Designing a minibinder against a Paramecium RING domain

How can a small protein cover exposed aromatic and aliphatic side chains while also satisfying the charges and backbone groups around them? That was the problem at this site, which spanned helices and loops of a RING-type domain-containing protein from Paramecium.

The target sequence was: MIQIVEDRSEGQQSEQFGIDEAISRRWDEVANQLRQEIQELQLQLWQYDVEKIFQKDHGVPKQYLQKLKKMKMGKSNRLCSICCNQFQKDELIIQLPCKHIYHKSCVEIWLQSSTKCPNCRSDVLEHLREQEK

The 93-residue starting binder was: SNINLERPIKAVRMILKKKGKKFSKKDLEEIKDAINLAFASPKIREAMLKVAEDDPELKKLLKEAFKKMDKVPPEEKGEFIKKIVKAIVKLNQ

Predicted complex (target, then binder):
């Protein structure tokens, strides 16, 4: 009885194909993991930049907000640059130390998370602290 | 000098243009300021959403953030804005 060796040839090709496929799959897994790690490192660096810009800007403390100059608006065609609405006569407005003006409610909201004038970025808290000296 | 809708609109357009690119610190400051303006103004929220229309993921992020803004206590506002900026940075990656 002669056993045909053709199956052994096909088995060797099938086994070699399976090994090549396994190696390719492994390299794809390594490449995907490296890509994912690079993306995570890039995200960490970008998130660090976000943390840094928020370290300096905690807003104006409530005690200093109370010291801002308040007034009622006269006749005006001017706009509040925070809400983009025109000032109406007799509305409550606040003038910052840099002389820019806003609706009282608008700028109080803005200054909860920024110490800067919305227009010129002058530091409101720093100016108010200098006035105490 | 007058700040109008231009600043928040420019901030959203900059986010759209910089898909896959790093935001500079100045870029991050402009995003932060735009979100801070949105706290005070429904007009600004609406304008930002309209500009974000070309990026459904960004529009969804902003829309969900704006829904919560009126419920954020003043003492938590800074952390809320920081979370939004971080989410925008993550989305842009």
């Amino acid at each position: 009885m002669i056993q045909i060796v053709e199956d052994r040839s096909e088995g060797q090709q099938s086994e070699q194909f399976g090994i090549d496929e396994a190696i390719s799959r492994r390299w794809d897994e390594v490449a995907n993991q490296l890509r994912q790690e690079i993306q995570e490192l890039q995200l960490q660096l970008w998130q660090y930049d976000v943390e840094k810009i928020f370290q300096k800007d905690h807003g104006v403390p409530k005690q200093y907000l109370q010291k801002l100059k308040k007034m009622k608006m006269g006749k005006s065609n001017r706009l509040c640059s925070i809400c983009c609405n025109q000032f109406q006569k007799d509305e409550l407005i606040i003038q910052l130390p840099c002389k820019h003006i806003y609706h009282k409610s608008c700028v109080e909201i803005w200054l909860q998370s920024s110490t800067k004038c919305p227009n010129c970025r002058s530091d409101v808290l720093e100016h108010l602290r200098e006035q105490e000296k | 000098s007058n700040i109008n809708l231009e600043r928040p609109i420019k901030a959203v357009r900059m986010i759209l243009k910089k898909k896959g690119k790093k935001f500079s610190k100045k870029d991050l400051e402009e995003i932060k300021d735009a979100i801070n303006l949105a706290f005070a103004s429904p007009k600004i929220r609406e304008a930002m959403l309209k500009v974000a229309e070309d990026d459904p993921e960004l529009k969804k992020l902003l829309k969900e953030a704006f829904k919560k803004m009126d419920k954020v206590p003043p003492e938590e506002k800074g952390e809320f804005i920081k979370k939004i900026v971080k989410a925008i940075v993550k989305l842009n990656q």

At the outset, the binder's second and fifth helices lay against the target's Trp46, Val50, Ile53, Phe54 and Trp110, with the target's Glu51, Asp57 and Arg121 offering charged partners. All structures and outcomes here came from a prediction model, and none was measured in a laboratory. Each step altered the binder and was compared with the running best.

Step 1. With Glu29Thr, the design ranked higher and became the running best. The glutamate, in the second helix, had rested against the target's Ile53, whereas threonine only grazed it. Removing a charge from beside a hydrophobic side chain may have helped, since no added contact accounted for the gain.

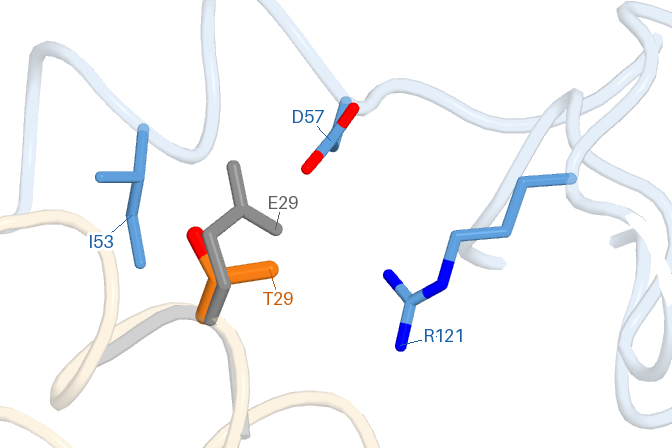
Glu29Thr near the target's Ile53, Asp57 and Arg121, with the old side chain gray, the new one orange and target residues blue. Each close-up shows one of several predicted models, with close polar atoms joined by dashes; the discussion ignores those that don't recur across predictions.

Step 2. Lys32Arg reduced predicted binding and was set aside. This second-helix lysine had touched the target's Ile53, Phe54 and Asp57 and hydrogen-bonded to the backbone of Ser113. Arginine kept the hydrophobic contacts but bonded to the Ile53 backbone instead, losing Asp57 and Ser113. The same charge on a different side chain thus found different partners.

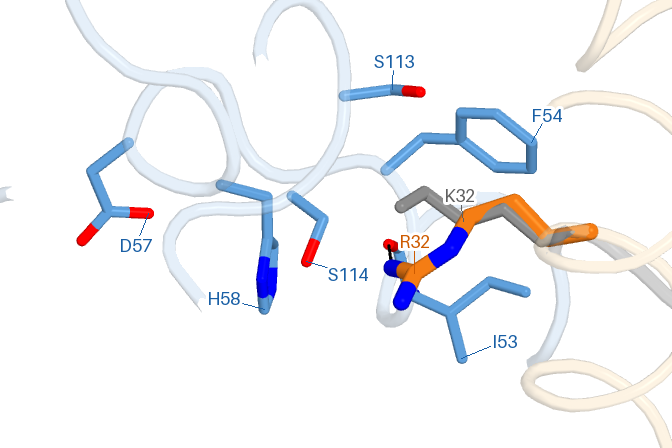
Lys32Arg with the target's Ile53, Phe54, Asp57 and Ser113.

Step 3. Asn4Pro, Glu6Lys and Glu53Asp together increased predicted affinity, and all were carried forward. In the first helix, Asn4 had only brushed the target's Ser81 and Cys84, while proline settled against both and against Leu79. Binder positions 6 and 53 had no steady contact before or after. Farther away, the binder's Gln93 gained a hydrogen bond to the target's Gln42 and contact with Leu43 and Trp46. Proline suits the start of a helix, but its share of the gain could not be separated.

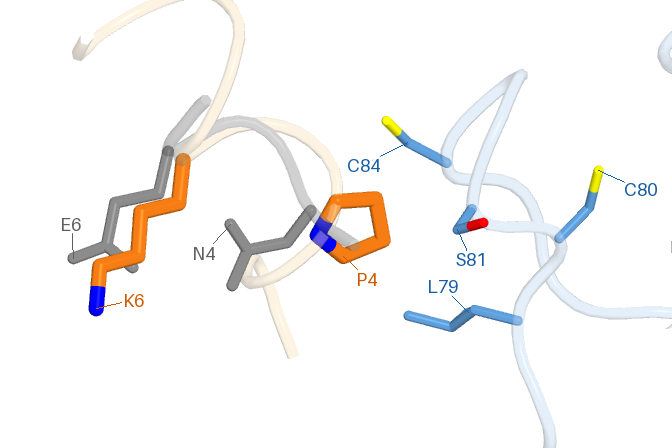
Asn4Pro and Glu6Lys with the target's Leu79, Ser81 and Cys84.

Step 4. Pro73Lys left predicted binding unchanged and was not kept. Neither residue at this loop position engaged the target steadily. A like-charge encounter between the binder's Lys25 and the target's Lys52 disappeared, without evident benefit.

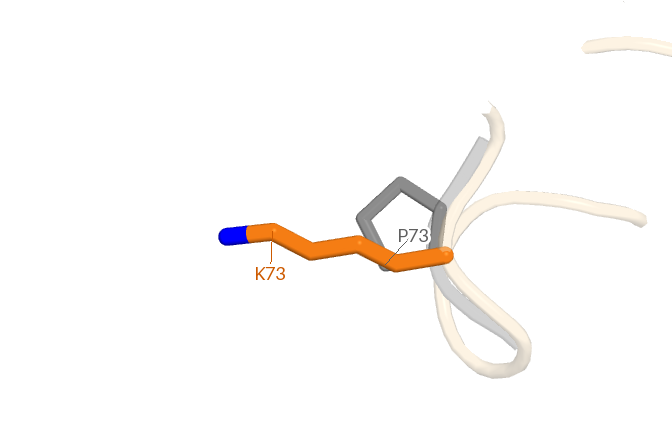
Pro73Lys, with no target residue close enough to be drawn.

Step 5. Pro8Ala improved predicted binding and joined the running best. Neither side chain made steady contact, but the neighbouring residues shifted. The binder's Asn2 gained a hydrogen bond to the backbone of the target's Ser81, and Pro4 traded the target's Leu79 and Cys84 for Pro118. The binder's Leu5 also left Cys84. Proline disrupts hydrogen bonding within a helix, so alanine may have let the first helix sit more comfortably.

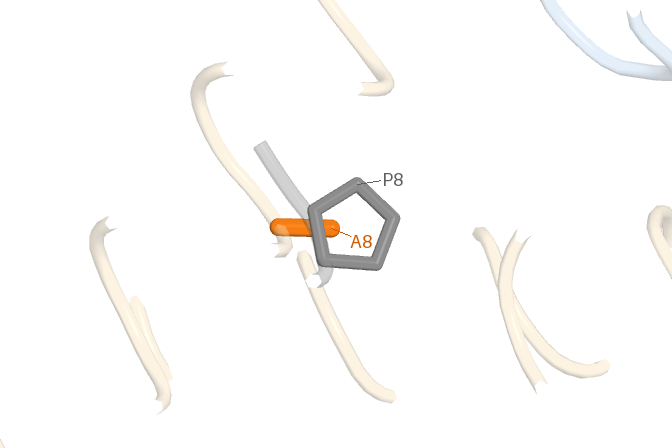
Pro8Ala, with no target residue near enough to appear.

Step 6. The combination of Asn36His, Ile81Met and Lys82Glu ranked far lower and was dropped. In the second helix, histidine preserved Asn36's hydrogen bond to the backbone of the target's Trp110 and added contact with Ser113 and Ser114. In the fifth, methionine lay against the target's Phe54, as isoleucine had. Glutamate, however, turned a salt bridge with the target's Glu51 into a meeting of like charges. That repulsion was a plausible cause, though histidine's bulk could also have mattered.

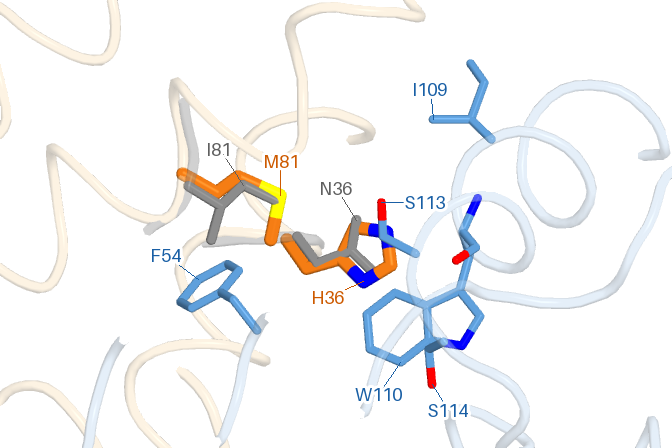
Asn36His and Ile81Met with the target's Phe54, Trp110, Ser113 and Ser114.

Step 7. Ala40Val ranked about level, so alanine stayed. At this second-helix position, valine extended the contact with the target's Ile109 to include Ile82 and Cys106, while the binder's Lys77 lost its hydrogen bond to the target's Gln112. The pocket evidently had room for more carbon but did not reward it.

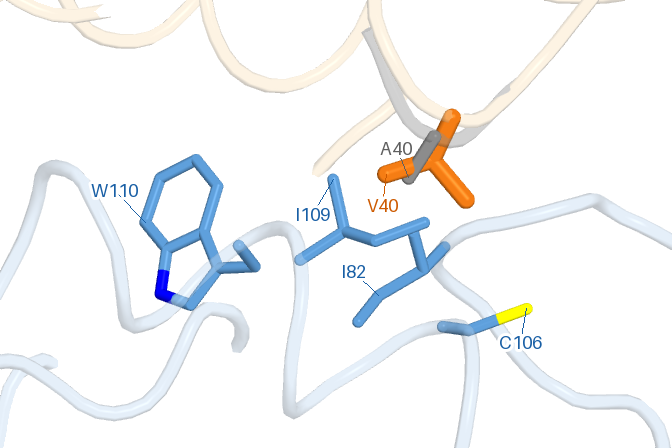
Ala40Val among the target's Ile82, Cys106, Ile109 and Trp110.

Step 8. With Asn36Asp, Leu37Ile and Gln93Glu, predicted affinity decreased, and none was retained. Aspartate bonded to the target's Ser113 but lost the Trp110 backbone, as expected if asparagine had been donating to a carbonyl. Isoleucine stayed on Trp110 and added the target's Ile82. At the binder's tail, glutamate gave up Gln93's bond to the backbone of the target's Gln39 and its contacts with Leu43 and Trp46. Either amide-to-acid swap could have been costly.

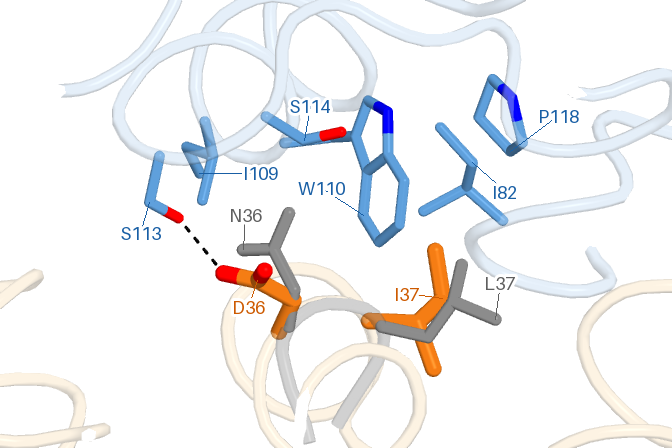
Asn36Asp and Leu37Ile with the target's Ile82, Trp110 and Ser113.

Step 9. Lys22Phe made no appreciable difference to predicted binding and was passed over. The loop lysine had lain against the target's Trp46, and phenylalanine touched both Trp46 and Gln42. Meanwhile the binder's Lys86 lost a backbone hydrogen bond to the target's Gln47, and Lys90 left the target's Leu43. Pairing aromatic rings brought no net advantage here.

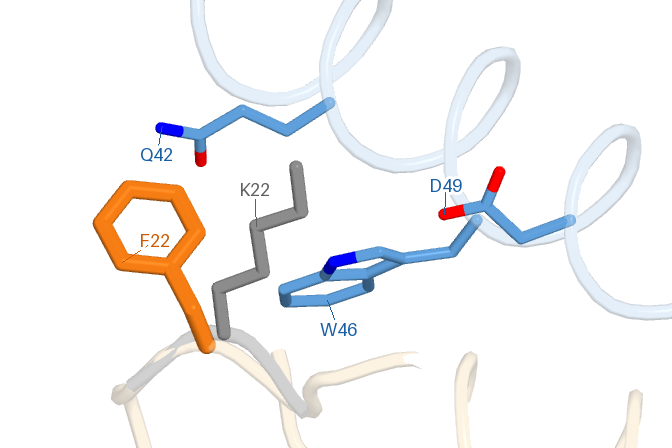
Lys22Phe beside the target's Gln42, Trp46 and Asp49.

Step 10. Lys32Ala, Leu37Phe and Pro74Lys ranked lower as a set and were discarded. Alanine kept only the target's Phe54, giving up Ile53, a salt bridge with Asp57 and the bond to the Ser113 backbone. Phenylalanine added the target's Pro118 to Trp110, and the new fifth-helix lysine made fuller contact with the target's Gln112. The binder's Asn2 also let go of the target's Ser81. Shortening Lys32 was a reasonable suspect, but it was not tested alone.

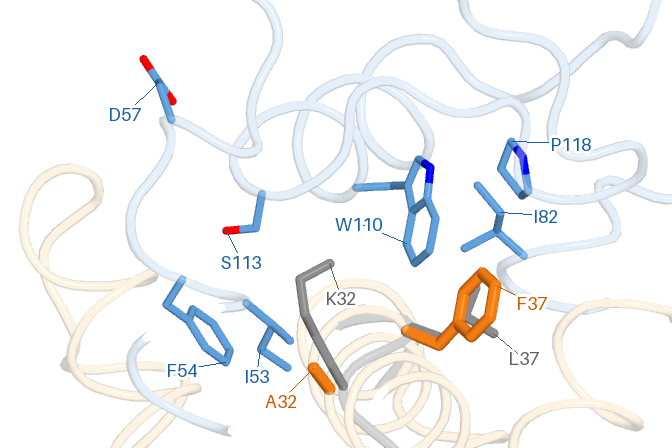
Lys32Ala and Leu37Phe with the target's Ile53, Phe54, Asp57, Trp110 and Pro118.

Step 11. Asn36Gln sharply reduced predicted binding, and asparagine remained. Glutamine still touched the target's Trp110, but its hydrogen bonding moved from that residue's backbone to the side chain and backbone of Ser113. A single extra methylene was the only difference. This suggested a need for asparagine's precise size and donor geometry, consistent with the earlier sets containing histidine and aspartate.

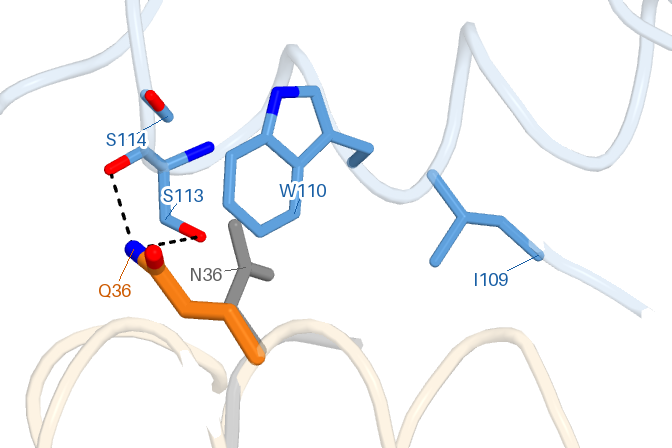
Asn36Gln with the target's Ile109, Trp110, Ser113 and Ser114.

Step 12. After Lys22Ala, predicted affinity held steady, and the running best stood. Even alanine reached the target's Trp46, although the binder's Lys86 and Gln93 lost hydrogen bonds to the target's Gln47 and Gln39. With lysine, phenylalanine and alanine ranking alike, this loop position appeared permissive.

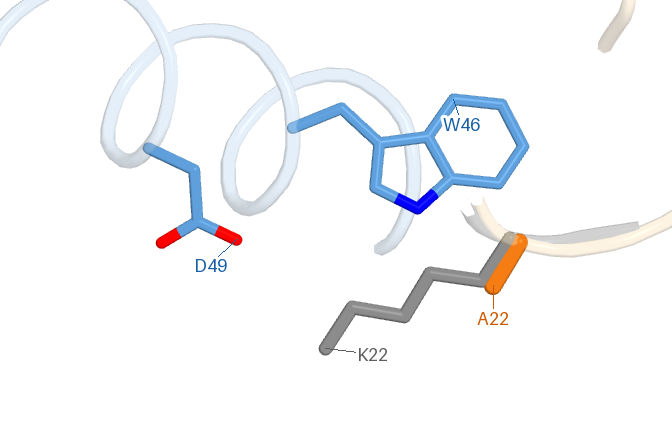
Lys22Ala next to the target's Trp46 and Asp49.

Step 13. Phe80Ile ranked much the same and was not adopted. Neither side chain at this fifth-helix position had a steady target partner. The bond from the binder's Lys77 to the target's Gln112 vanished again, suggesting that it contributed little.

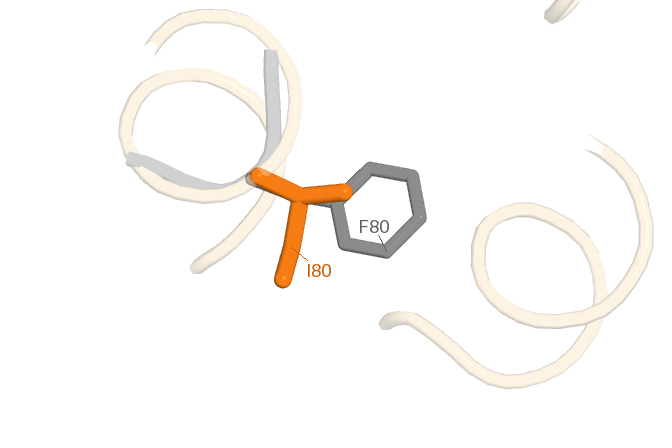
Phe80Ile, with no target residue within drawing distance.

Step 14. Predicted affinity fell steeply with Arg7Pro, Ser41Ala and Lys82Asp, which were rejected. The model could no longer place the binder confidently, so no new contacts could be read. Previously, the binder's Arg7 had bonded to the backbone of the target's Pro118 and Asn119, Ser41 to the backbone of the target's Ile82, and Lys82 had paired with the target's Glu51. Lost donors, a proline within the first helix and an acid facing an acid were all possible causes.

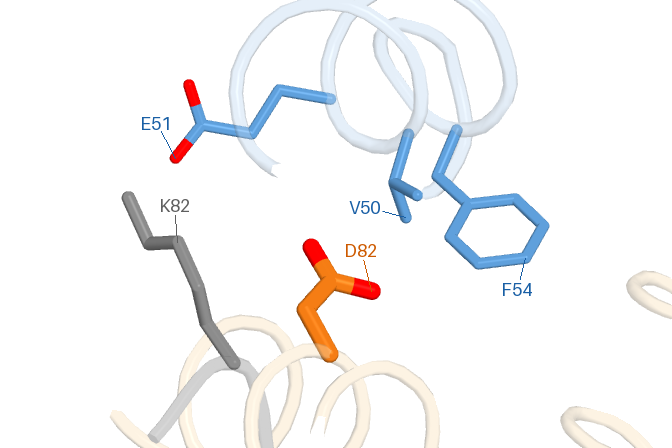
Lys82Asp with the target's Val50, Glu51 and Phe54.

Step 15. Leu37Phe on its own left predicted binding essentially unchanged, and leucine stayed. The ring again touched the target's Trp110 and Pro118, and the binder's Asn2 again released the target's Ser81. Since this was tolerated, the decline in step 10 more likely involved Lys32Ala, Pro74Lys or the combination.

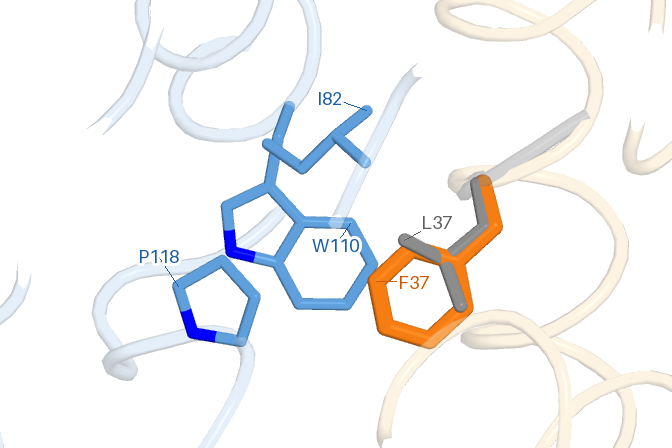
Leu37Phe near the target's Ile82, Trp110 and Pro118.

Step 16. Glu30Arg ranked neither higher nor lower and was left behind. The second-helix glutamate had formed a salt bridge with the target's Arg121, while arginine found no steady partner. That ion pair seemed dispensable, perhaps because a flexible side chain could turn toward water.

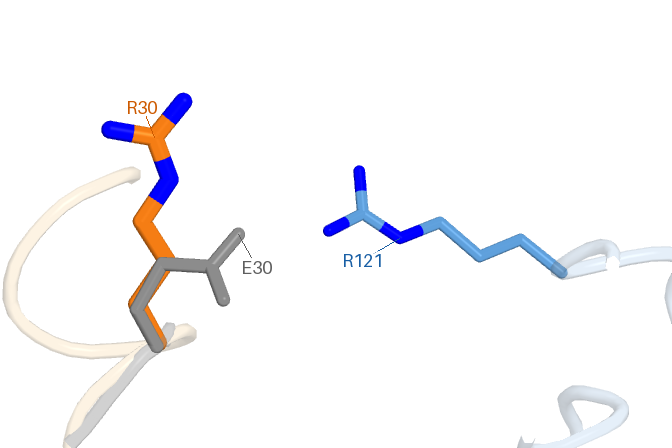
Glu30Arg and the target's Arg121.

Step 17. Pro4Asp, Arg7Ala and Thr29Ser greatly reduced predicted binding and were not carried forward. Aspartate bonded to the target's Ser81 and the backbone of its Ile82, but abandoned proline's contacts with Pro118 and Asn119. Alanine lost Arg7's hold on the backbone of that same target loop, and serine merely skimmed the target's Ile53 and Asp57. The binder's Asn2 and Glu30 lost their partners too. As in step 14, replacing Arg7 accompanied a large drop, though neither step isolated it.

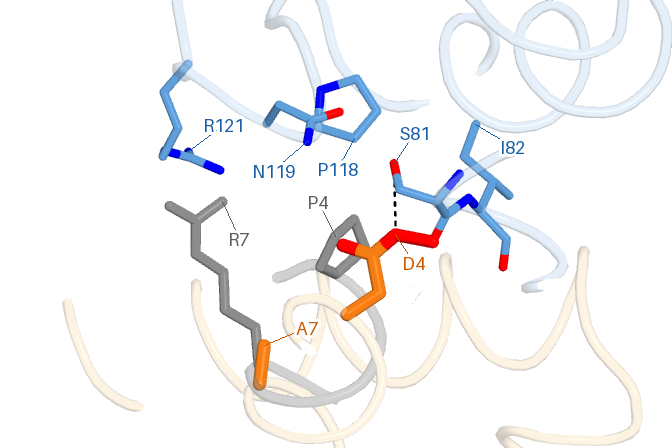
Pro4Asp and Arg7Ala with the target's Ser81, Ile82, Pro118, Asn119 and Arg121.

Step 18. With Ile3Ser, predicted affinity was about the same, so isoleucine was retained. Serine, in the first helix, made only slight contact with the target's Asn119, against which isoleucine had rested. The binder's Arg7 lost its bond to Asn119 but kept the one to Pro118, and Asn2 left the target's Ser81. These peripheral contacts appeared negotiable.

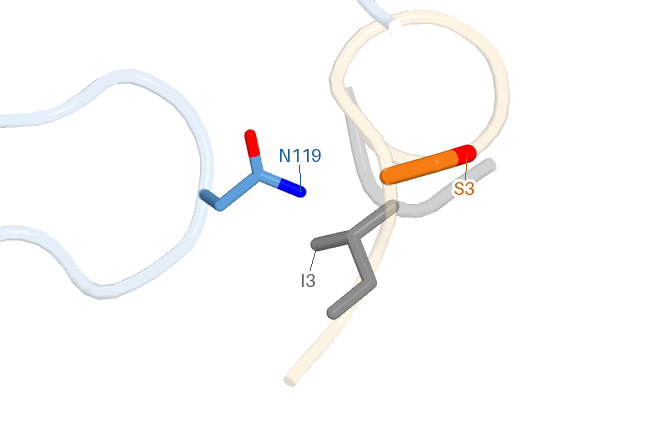
Ile3Ser beside the target's Asn119.

Step 19. Lys32Arg, now on the updated running best, ranked about equally and was not kept. Arginine again bonded to the backbone of the target's Ile53 and stayed against Ile53 and Phe54, losing lysine's Asp57 salt bridge and Ser113 bond. The contacts did not explain why this exchange had been penalized in step 2 but not here.

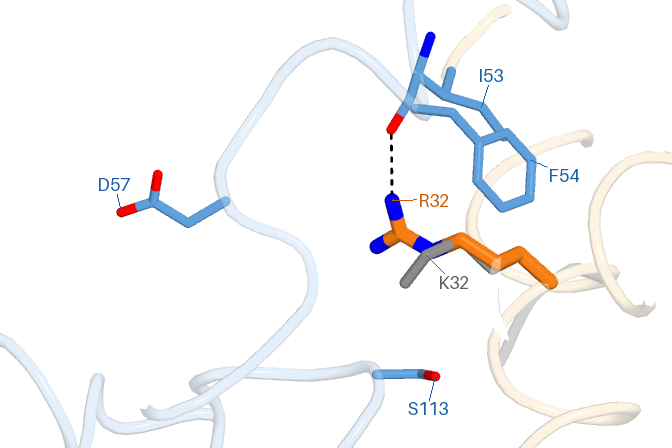
Lys32Arg with the target's Ile53, Phe54, Asp57 and Ser113.

The best design overall was the one reached in step 5, carrying Asn4Pro, Glu6Lys, Pro8Ala, Glu29Thr and Glu53Asp. It ranked far higher than the start, with a confidently predicted interface.

Its sequence was: SNIPLKRAIKAVRMILKKKGKKFSKKDLTEIKDAINLAFASPKIREAMLKVADDDPELKKLLKEAFKKMDKVPPEEKGEFIKKIVKAIVKLNQ

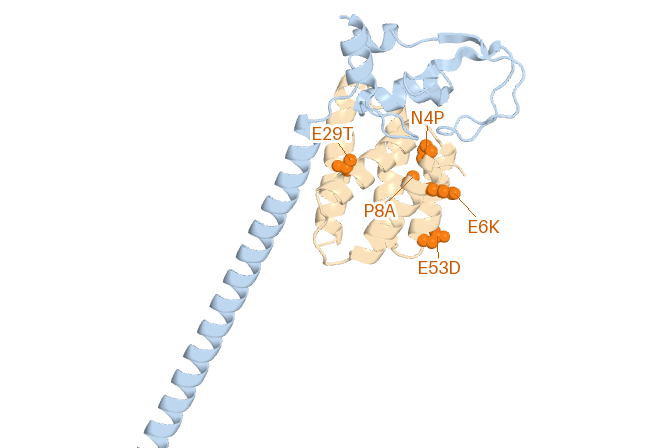
The whole final complex, with the target pale blue, the binder pale orange and side chains that differ from the start as orange spheres.

So what did this target want? The predictions favored keeping the central contacts and adjusting their surroundings: threonine over glutamate at binder position 29, alanine over proline at 8, and, within a group of changes, proline at 4. The binder's Leu28, Ile81, Val85 and Val89 provided hydrophobic cover for the target's Trp46, Val50, Ile53 and Phe54, although their individual importance was never tested. Binder positions 37 and 40 accepted larger hydrophobic side chains without gain, and positions 3, 22 and 30 were tolerant.

The clearest predicted requirement was asparagine at binder position 36, bonded to the backbone of the target's Trp110. With less certainty, the predictions favored the binder's Arg7 against the backbone of the target's Pro118, Lys82 opposite the target's Glu51, and Lys32 reaching toward the target's Phe54 and Asp57. They argued against lengthening Asn36 and, from combined changes only, against removing Arg7 or placing an acid at binder positions 36, 82 or 93.